# Mutating a nanobody against a bacterial toxin-antitoxin protein

The target is a cytotoxic translational repressor from a bacterial toxin-antitoxin stability system. The surface in question, formed largely by helices and loops, mixes hydrophobic side chains with amides and charges of both signs. A binder must cover the nonpolar parts without stripping water from polar groups that it cannot then satisfy. All structures and outcomes described here are computational predictions, and none comes from an assay.

Target sequence: MWHLNKVTASFTAHLPRAAQNNFDTFQNAIHNLGIHPRDAAQMLGSADYKRLGTSDQYQIRLSGSERATFLVDTATRTVTILQVGGHT

Starting nanobody: QVQLQESGGGLVQAGGSLRLSCAASGRTSNIKAMAWFRQTPGKEREFVAAISWRGGRTLYADSVKGRLTISRGNAKNTVSLQMNVLKPDDTAVYYCAAAYWDSNEPAFYWGQGTQVTVSS

Residues are numbered sequentially along each chain, not by an antibody scheme. Every mutation is in the binder, and each trial is compared with the parent sequence, the best design up to that point. The starting nanobody cannot be placed reliably on the target.

## 1. A50G, S52R, L59W and P106M

Consider A50G, S52R and L59W in CDR2 with P106M in CDR3, which together are predicted to worsen binding. Neither parent nor variant has a dependable binding mode, so contacts offer no explanation. The starting sequence remains the parent.

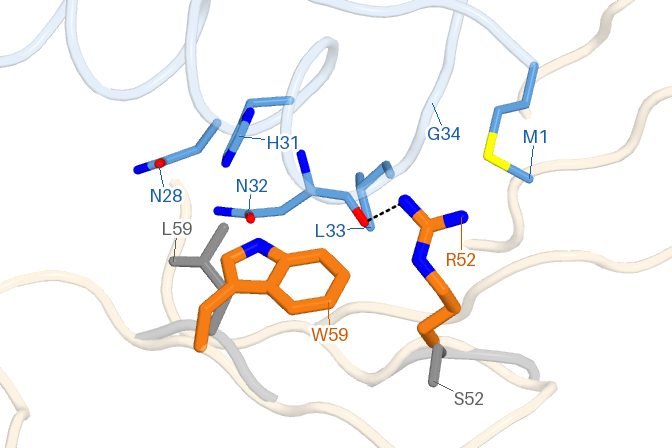
L59W and S52R near target Asn28, Asn32 and Leu33, with the old binder laid onto the new pose, old side chains gray, new ones orange and target residues blue. Throughout, dashed lines are the polar contacts of just the one model drawn; only those that persist from model to model count as bonds in the text.

## 2. R54S, R57F, S103G and F108L

Against the target, the variant with R54S and R57F in CDR2 and S103G and F108L in CDR3 is predicted to perform far better than the parent sequence. A defined interface appears: binder Phe57 rests against target Asn32 and Leu33, and binder Leu108 against target Gln42. Binder Ser54 and Gly103 make no consistent contact.

An aromatic ring plausibly covers target Leu33 better than a charged arginine, although no mutation is tested alone. All four are carried forward.

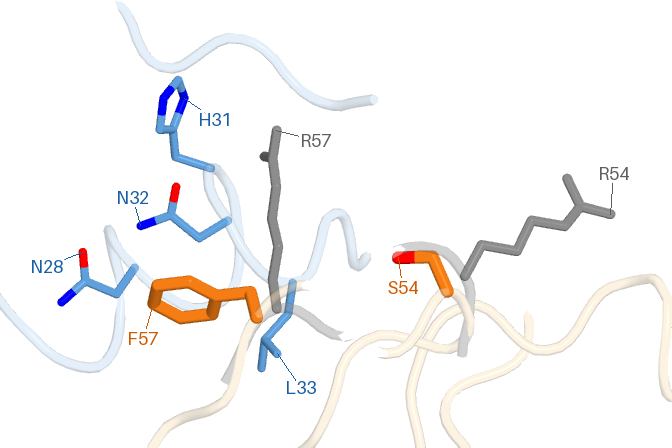
R57F and R54S near target Asn28, His31, Asn32 and Leu33.

## 3. F57T, W101Y, P106T and A107Y

Computed for F57T, W101Y, P106T and A107Y: much weaker binding, with no reliable placement. In the parent, binder Trp101 in CDR3 lies against target Trp2, His36, Thr74 and Arg77, binder Pro106 meets target His36 and Arg38, and binder Ala107 grazes target Asp39. Shrinking two aromatic side chains and removing a proline probably undermines several contacts at once. The parent is kept.

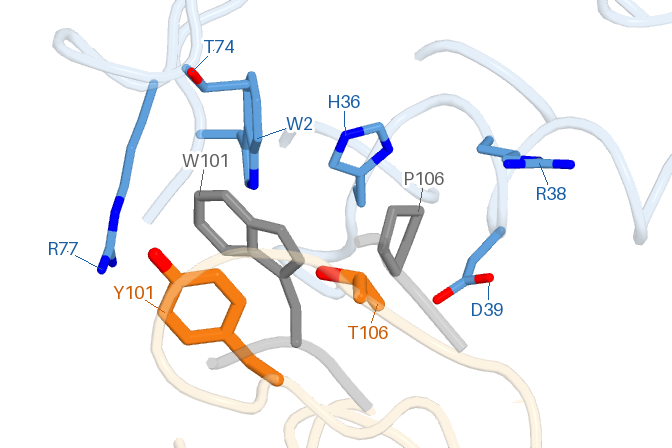
P106T and W101Y laid onto the parent's pose, near target Trp2, His36, Arg38 and Arg77.

## 4. F57I, L59M, W101S and P106N

Consider F57I, L59M, W101S and P106N, a set expected to worsen binding greatly. The model no longer settles on a complex. Binder Leu59 had covered target Asn28, Ala29 and Leu33, next to the patch under binder Phe57. Both CDR2 replacements stay hydrophobic but change shape, while the CDR3 replacements are polar, so either loop could be responsible. The set is discarded.

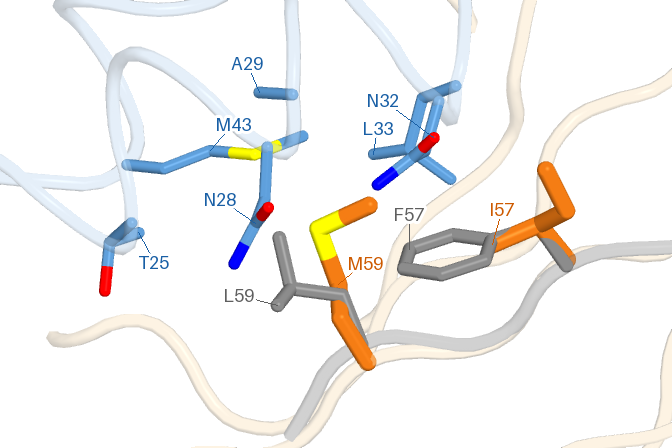
L59M and F57I laid onto the parent's pose, near target Asn28, Ala29, Asn32 and Leu33.

## 5. N30S and W101G

Against the target, the N30S and W101G variant fares far worse in prediction than the parent sequence. Binder position 30, in CDR1, makes no stable contact in either form. Binder Gly101 only brushes target Trp2 and Gly34, where the indole had made broad contact.

Binder positions 50, 52 and 59 also lose target Leu33, though binder Ala33 gains it. The missing indole is the likelier cause of the decline, and the parent stands.

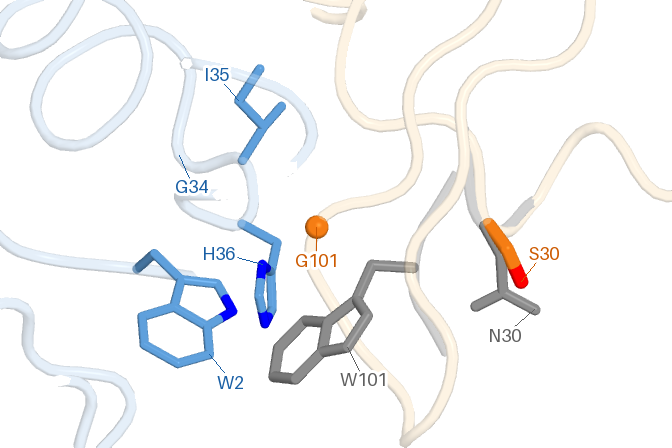
W101G and N30S, with the old binder laid onto the new pose and target Trp2, Gly34, Ile35 and His36 drawn.

## 6. W101G and A107N

Computed for W101G with A107N: weaker binding. Binder Asn107 skims target Asp39 just as alanine did, and binder Gly101 again makes only marginal contacts. The backbone of binder Asp102 gains a hydrogen bond to target Arg77, but contacts with target Leu33 and Met43 are lost elsewhere. Two declines that share W101G suggest that the large ring matters. Neither mutation is retained.

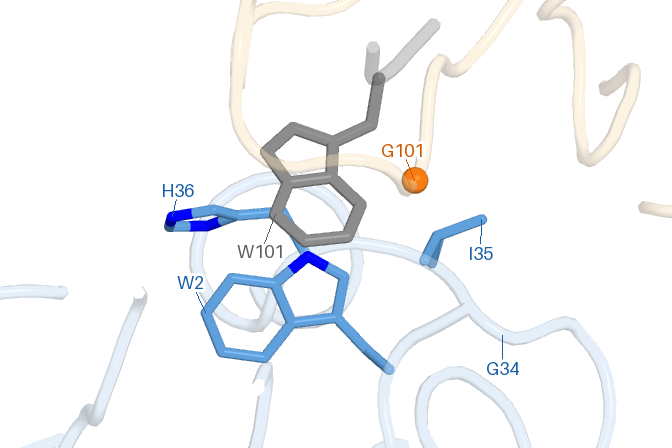
W101G near target Trp2, Gly34, Ile35 and His36, with the old binder laid onto the new pose.

## 7. K32E and A99Y

Consider K32E in CDR1 and A99Y in CDR3, which together are predicted to improve binding. Binder Lys32 had only light contact with target Leu33, Gly34 and Ile35, whereas the glutamate forms a salt bridge with target Arg77. Binder Tyr99 keeps the alanine's contacts with target Ile35 and Asp39 and extends to Met43.

Binder Ala33 gains target Leu33, while binder Phe37 loses target Gln42 and Met43 and binder Glu105 loses its salt bridge with target Arg38. The new charge pair and wider hydrophobic coverage apparently outweigh those losses. Both mutations enter the parent sequence.

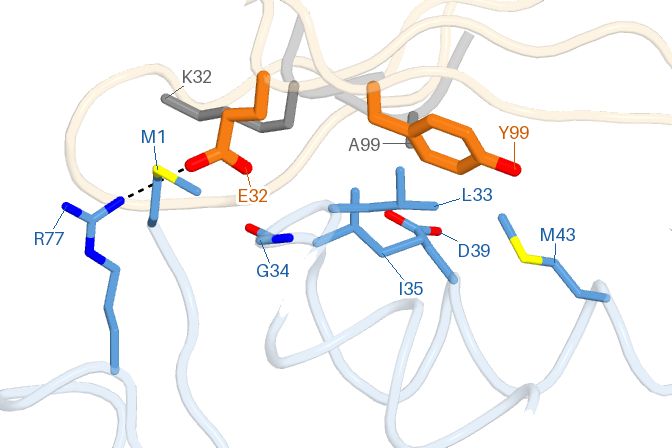
K32E and A99Y with target Ile35, Asp39, Met43 and Arg77.

## 8. E32K and F57Y

Against the target, the E32K and F57Y variant is modelled as far worse than the parent sequence. Restoring lysine removes the salt bridge with target Arg77. Binder Tyr57 adds a hydrogen bond to target Asn32 but gives up the phenylalanine's contact with target Asn28, and binder Leu59 slips off target Leu33. The result is consistent with a preference for an acid at binder position 32, though the tyrosine may share the blame. The parent is unchanged.

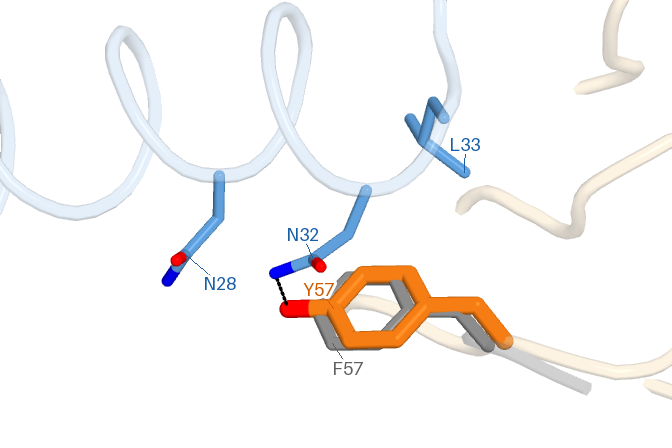
F57Y beside target Asn28, Asn32 and Leu33.

## 9. Y99G and N104H

Computed for Y99G and N104H, both in CDR3: much weaker binding. Glycine leaves target Ile35 and Met43 and only grazes Asp39, while binder His104 loses the asparagine's faint contact with target Thr74. Binder Glu105 and Pro106 gain a salt bridge and a backbone hydrogen bond, respectively, with target Arg38. These seem a poor exchange for the tyrosine's buried surface, and the pair is dropped.

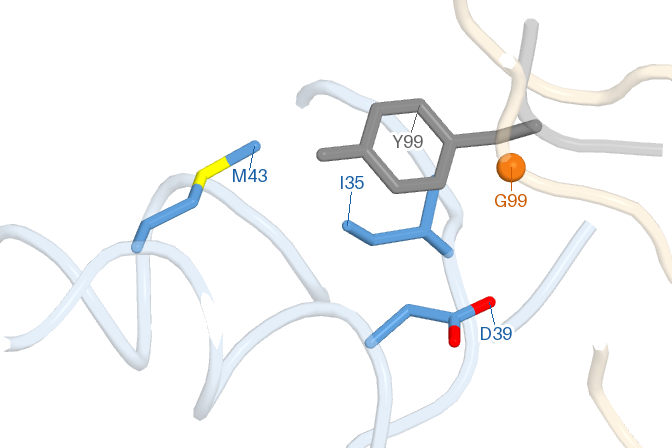
Y99G with target Ile35, Asp39 and Met43.

## 10. A33W and P106N

Consider A33W and P106N, which are predicted to worsen binding sharply. No credible complex remains. Binder Ala33 in CDR1 sits against target Leu33, where tryptophan may have no room, and asparagine replaces the rigid proline ring that lay against target His36. The parent is kept.

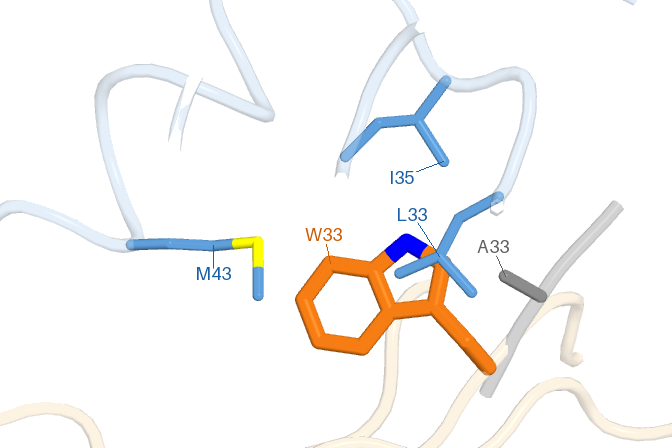
A33W near target Leu33, Ile35 and Met43.

## 11. A50D, I51L, S52L and P106L

Against the target, the A50D, I51L, S52L and P106L variant is predicted to do far worse than the parent sequence. Its placement is uncertain. Binder Ala50 had rested on target Leu33, with Ile51 and Ser52 at the fringe of that contact. Burying a carboxylate beside leucine would be costly, but the bulkier residue 52 or the lost proline could also contribute. None is carried forward.

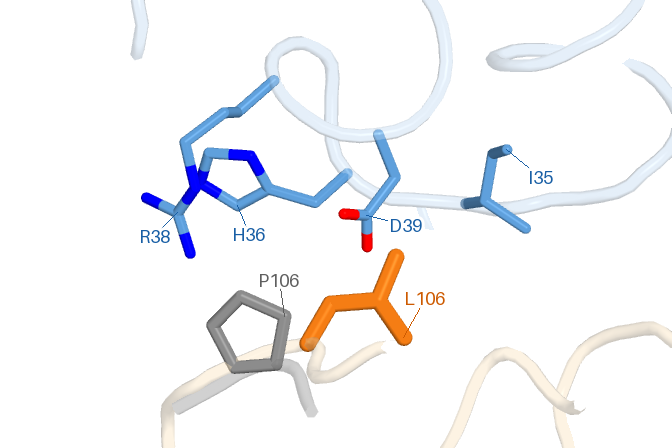
P106L laid onto the parent's pose, near target Ile35, His36, Arg38 and Asp39.

## 12. I51V, S52I, L59F and L108F

Computed for I51V, S52I, L59F and L108F: far weaker binding, without a well-defined complex. Three of the side chains grow, including those at binder positions 52 and 59 around target Leu33. Crowding is a plausible cause, since added hydrophobic bulk helps only where it fits. The parent stands.

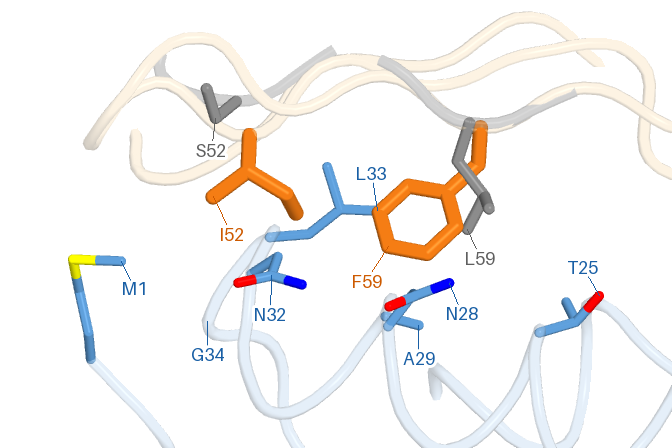
L59F and S52I laid onto the parent's pose, near target Asn28, Ala29, Asn32 and Leu33.

## 13. I51V, S52A, Y99L and P106I

Consider I51V, S52A, Y99L and P106I, which are expected to weaken binding substantially. The binder's position cannot be resolved. The CDR2 changes are modest and affect peripheral contacts, so suspicion falls on CDR3. Leucine may not span target Ile35, Asp39 and Met43 as tyrosine does, and isoleucine lacks proline's backbone constraint. The set is discarded.

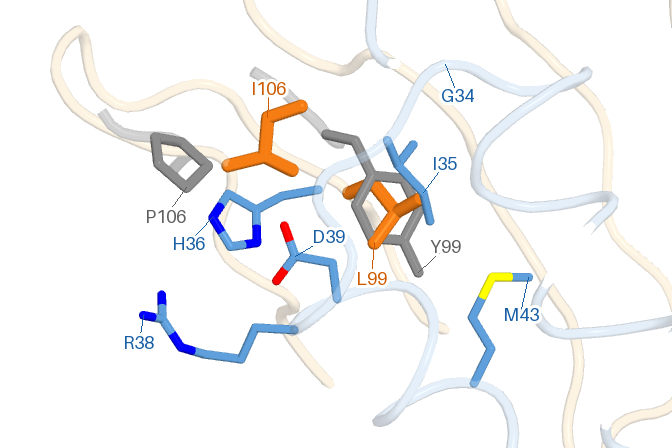
Y99L and P106I near target Ile35, His36, Asp39 and Met43.

## 14. I51F and L108I

Against the target, the I51F and L108I variant is predicted to perform worse than the parent sequence. Binder Phe51 touches target Leu33 as lightly as isoleucine did. Binder Ile108 sits more firmly on target Asp39 but leaves Gln42, and binder Ala33 loses target Leu33. These small shifts do not clearly explain the decline. The parent is retained.

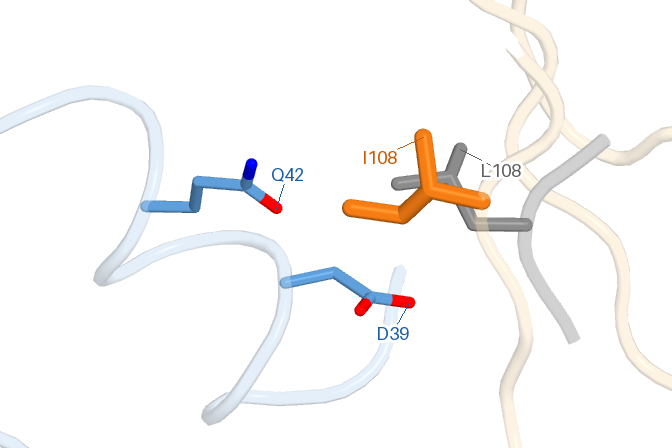
L108I beside target Asp39 and Gln42.

## 15. F57M, Y99E, W101I and L108Q

Computed for F57M, Y99E, W101I and L108Q: much weaker binding. Binder Met57 keeps only target Asn32, and binder Ile101 makes glancing contacts where tryptophan lay against target Trp2 and Arg77. Binder Glu99 loses target Met43 and brings a negative charge close to target Asp39.

The salt bridge from binder Glu32 also disappears. New hydrogen bonds, from binder Gln108 to target Gln42 and from the binder Gly103 backbone to target Arg77, evidently do not make up for three aromatic side chains and a charge pair. The parent is unchanged.

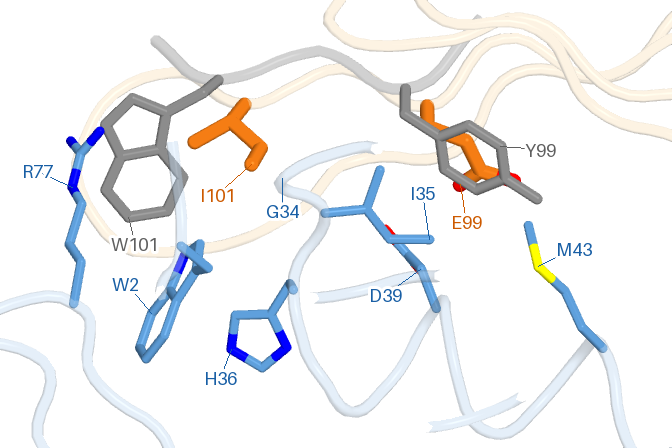
Y99E and W101I with target Trp2, Ile35, Asp39, Met43 and Arg77.

## 16. A50D, S52R, L59V and Y99P

Consider A50D, S52R, L59V and Y99P, which are predicted to worsen binding severely. No trustworthy pose results. The set puts two charges near target Leu33, shortens the leucine that covered it, and removes the ring over target Ile35 and Met43. Any of these could disrupt the interface, and all are dropped.

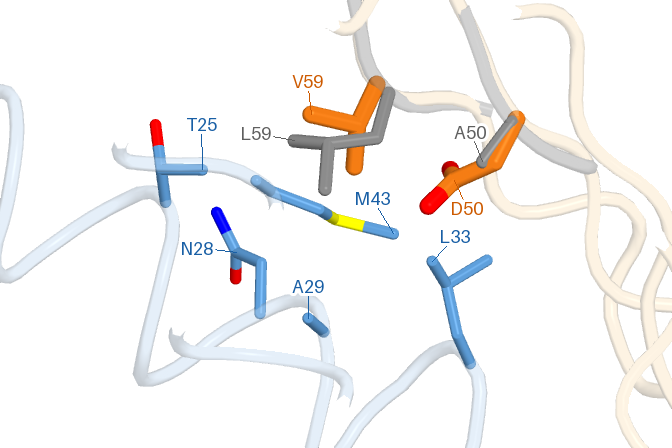
L59V and A50D laid onto the parent's pose, near target Ala29, Leu33 and Met43.

## 17. E32N, F57Y, L59T and P106W

Against the target, the E32N, F57Y, L59T and P106W variant is computed to be far worse than the parent sequence. The binder's new Asn32 trades the salt bridge for a hydrogen bond to the backbone of target Gly34. Binder Thr59 loses target Asn28 and Ala29 and only brushes Leu33, while binder Tyr57 keeps the phenylalanine's contacts.

Binder Trp106 extends from target His36 to Arg38 and Asp39, hydrogen-bonding to the latter. The losses at binder positions 32 and 59 probably dominate, and the parent is kept.

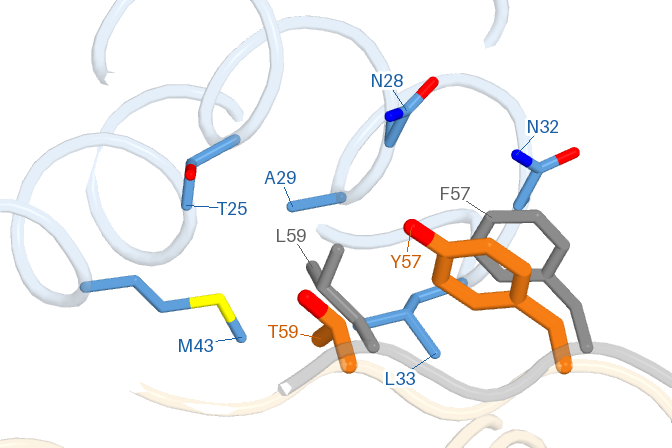
F57Y and L59T near target Asn28, Ala29, Asn32 and Leu33.

## 18. A33Y and L59V

Computed for A33Y with L59V: far weaker binding and no dependable placement. Both binder positions contact target Leu33 in the parent. Tyrosine may overfill the space at position 33, as suspected for tryptophan, while valine may fall short at position 59. Neither is retained.

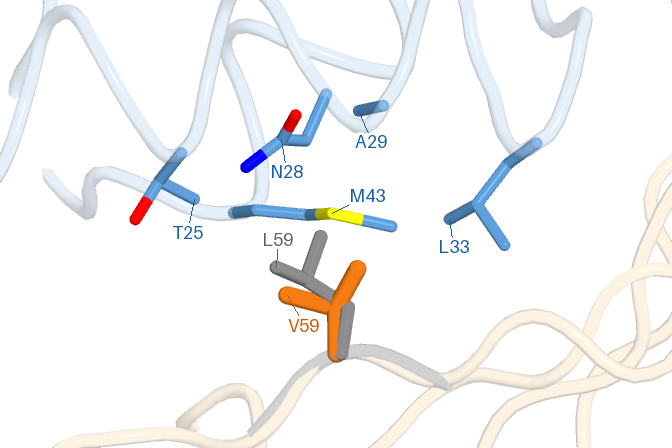
L59V laid onto the parent's pose, near target Asn28, Ala29 and Leu33.

## 19. L59T and L108F

Consider L59T and L108F, a pair predicted to worsen binding considerably. The shorter, more polar Thr59 of the binder only skims target Asn28 and Leu33. Binder Phe108 lies against target Asp39 and Met43, and the framework gains contacts with target Thr25, Met43 and Ser46.

However, binder Glu32 loses target Arg77, binder Ala50 loses target Leu33, and binder Tyr99 loses target Met43. The binder appears to shift toward its framework at the expense of its loops. The parent stands.

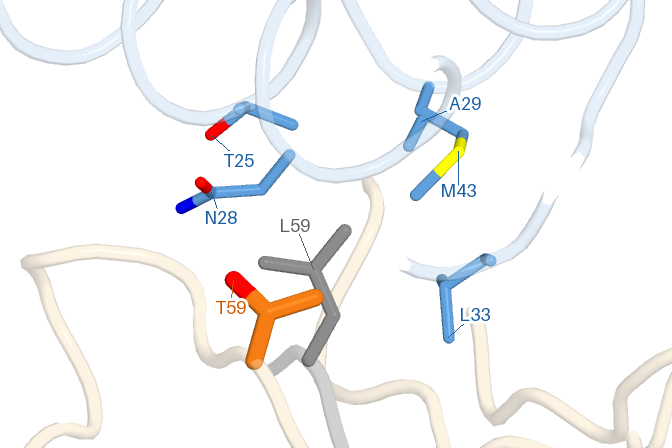
L59T near target Thr25, Asn28, Ala29 and Leu33.

## The resulting design

The best design is that of trial 7, which carries K32E, R54S, R57F, A99Y, S103G and F108L. It is predicted to bind far better than the starting nanobody, and its modelled interface is moderately confident.

Final sequence: QVQLQESGGGLVQAGGSLRLSCAASGRTSNIEAMAWFRQTPGKEREFVAAISWSGGFTLYADSVKGRLTISRGNAKNTVSLQMNVLKPDDTAVYYCAAYYWDGNEPALYWGQGTQVTVSS

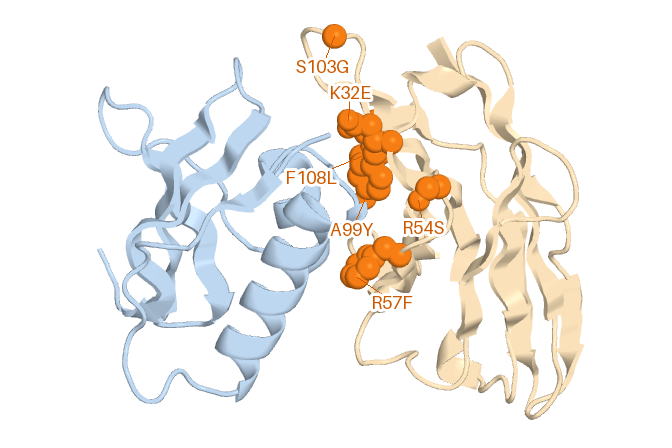
The final complex, with the target pale blue, the binder pale orange and side chains that differ from the start as orange spheres.

## What the target wants from a binder

Because every trial changes several residues, preferences at individual positions are inferences. The predictions favor a close hydrophobic fit around target Leu33, with small alanines at binder positions 33 and 50, phenylalanine at 57 and leucine at 59. The last two also cover the neighboring face of the target helix.

In CDR3, they favor binder Tyr99 across target Ile35, Asp39 and Met43, binder Trp101 against target Trp2 and Arg77, and binder Pro106 against target His36. An acid at binder position 32 pairs with target Arg77, and binder Phe47 in the framework adds contact with target Met43.

The predictions disfavor bulk at binder position 33, charge beside target Leu33, an acid near target Asp39, and smaller side chains at binder positions 57, 59, 99 and 101. In these variants, extra hydrogen bonds do not compensate for lost hydrophobic coverage or a broken salt bridge with target Arg77.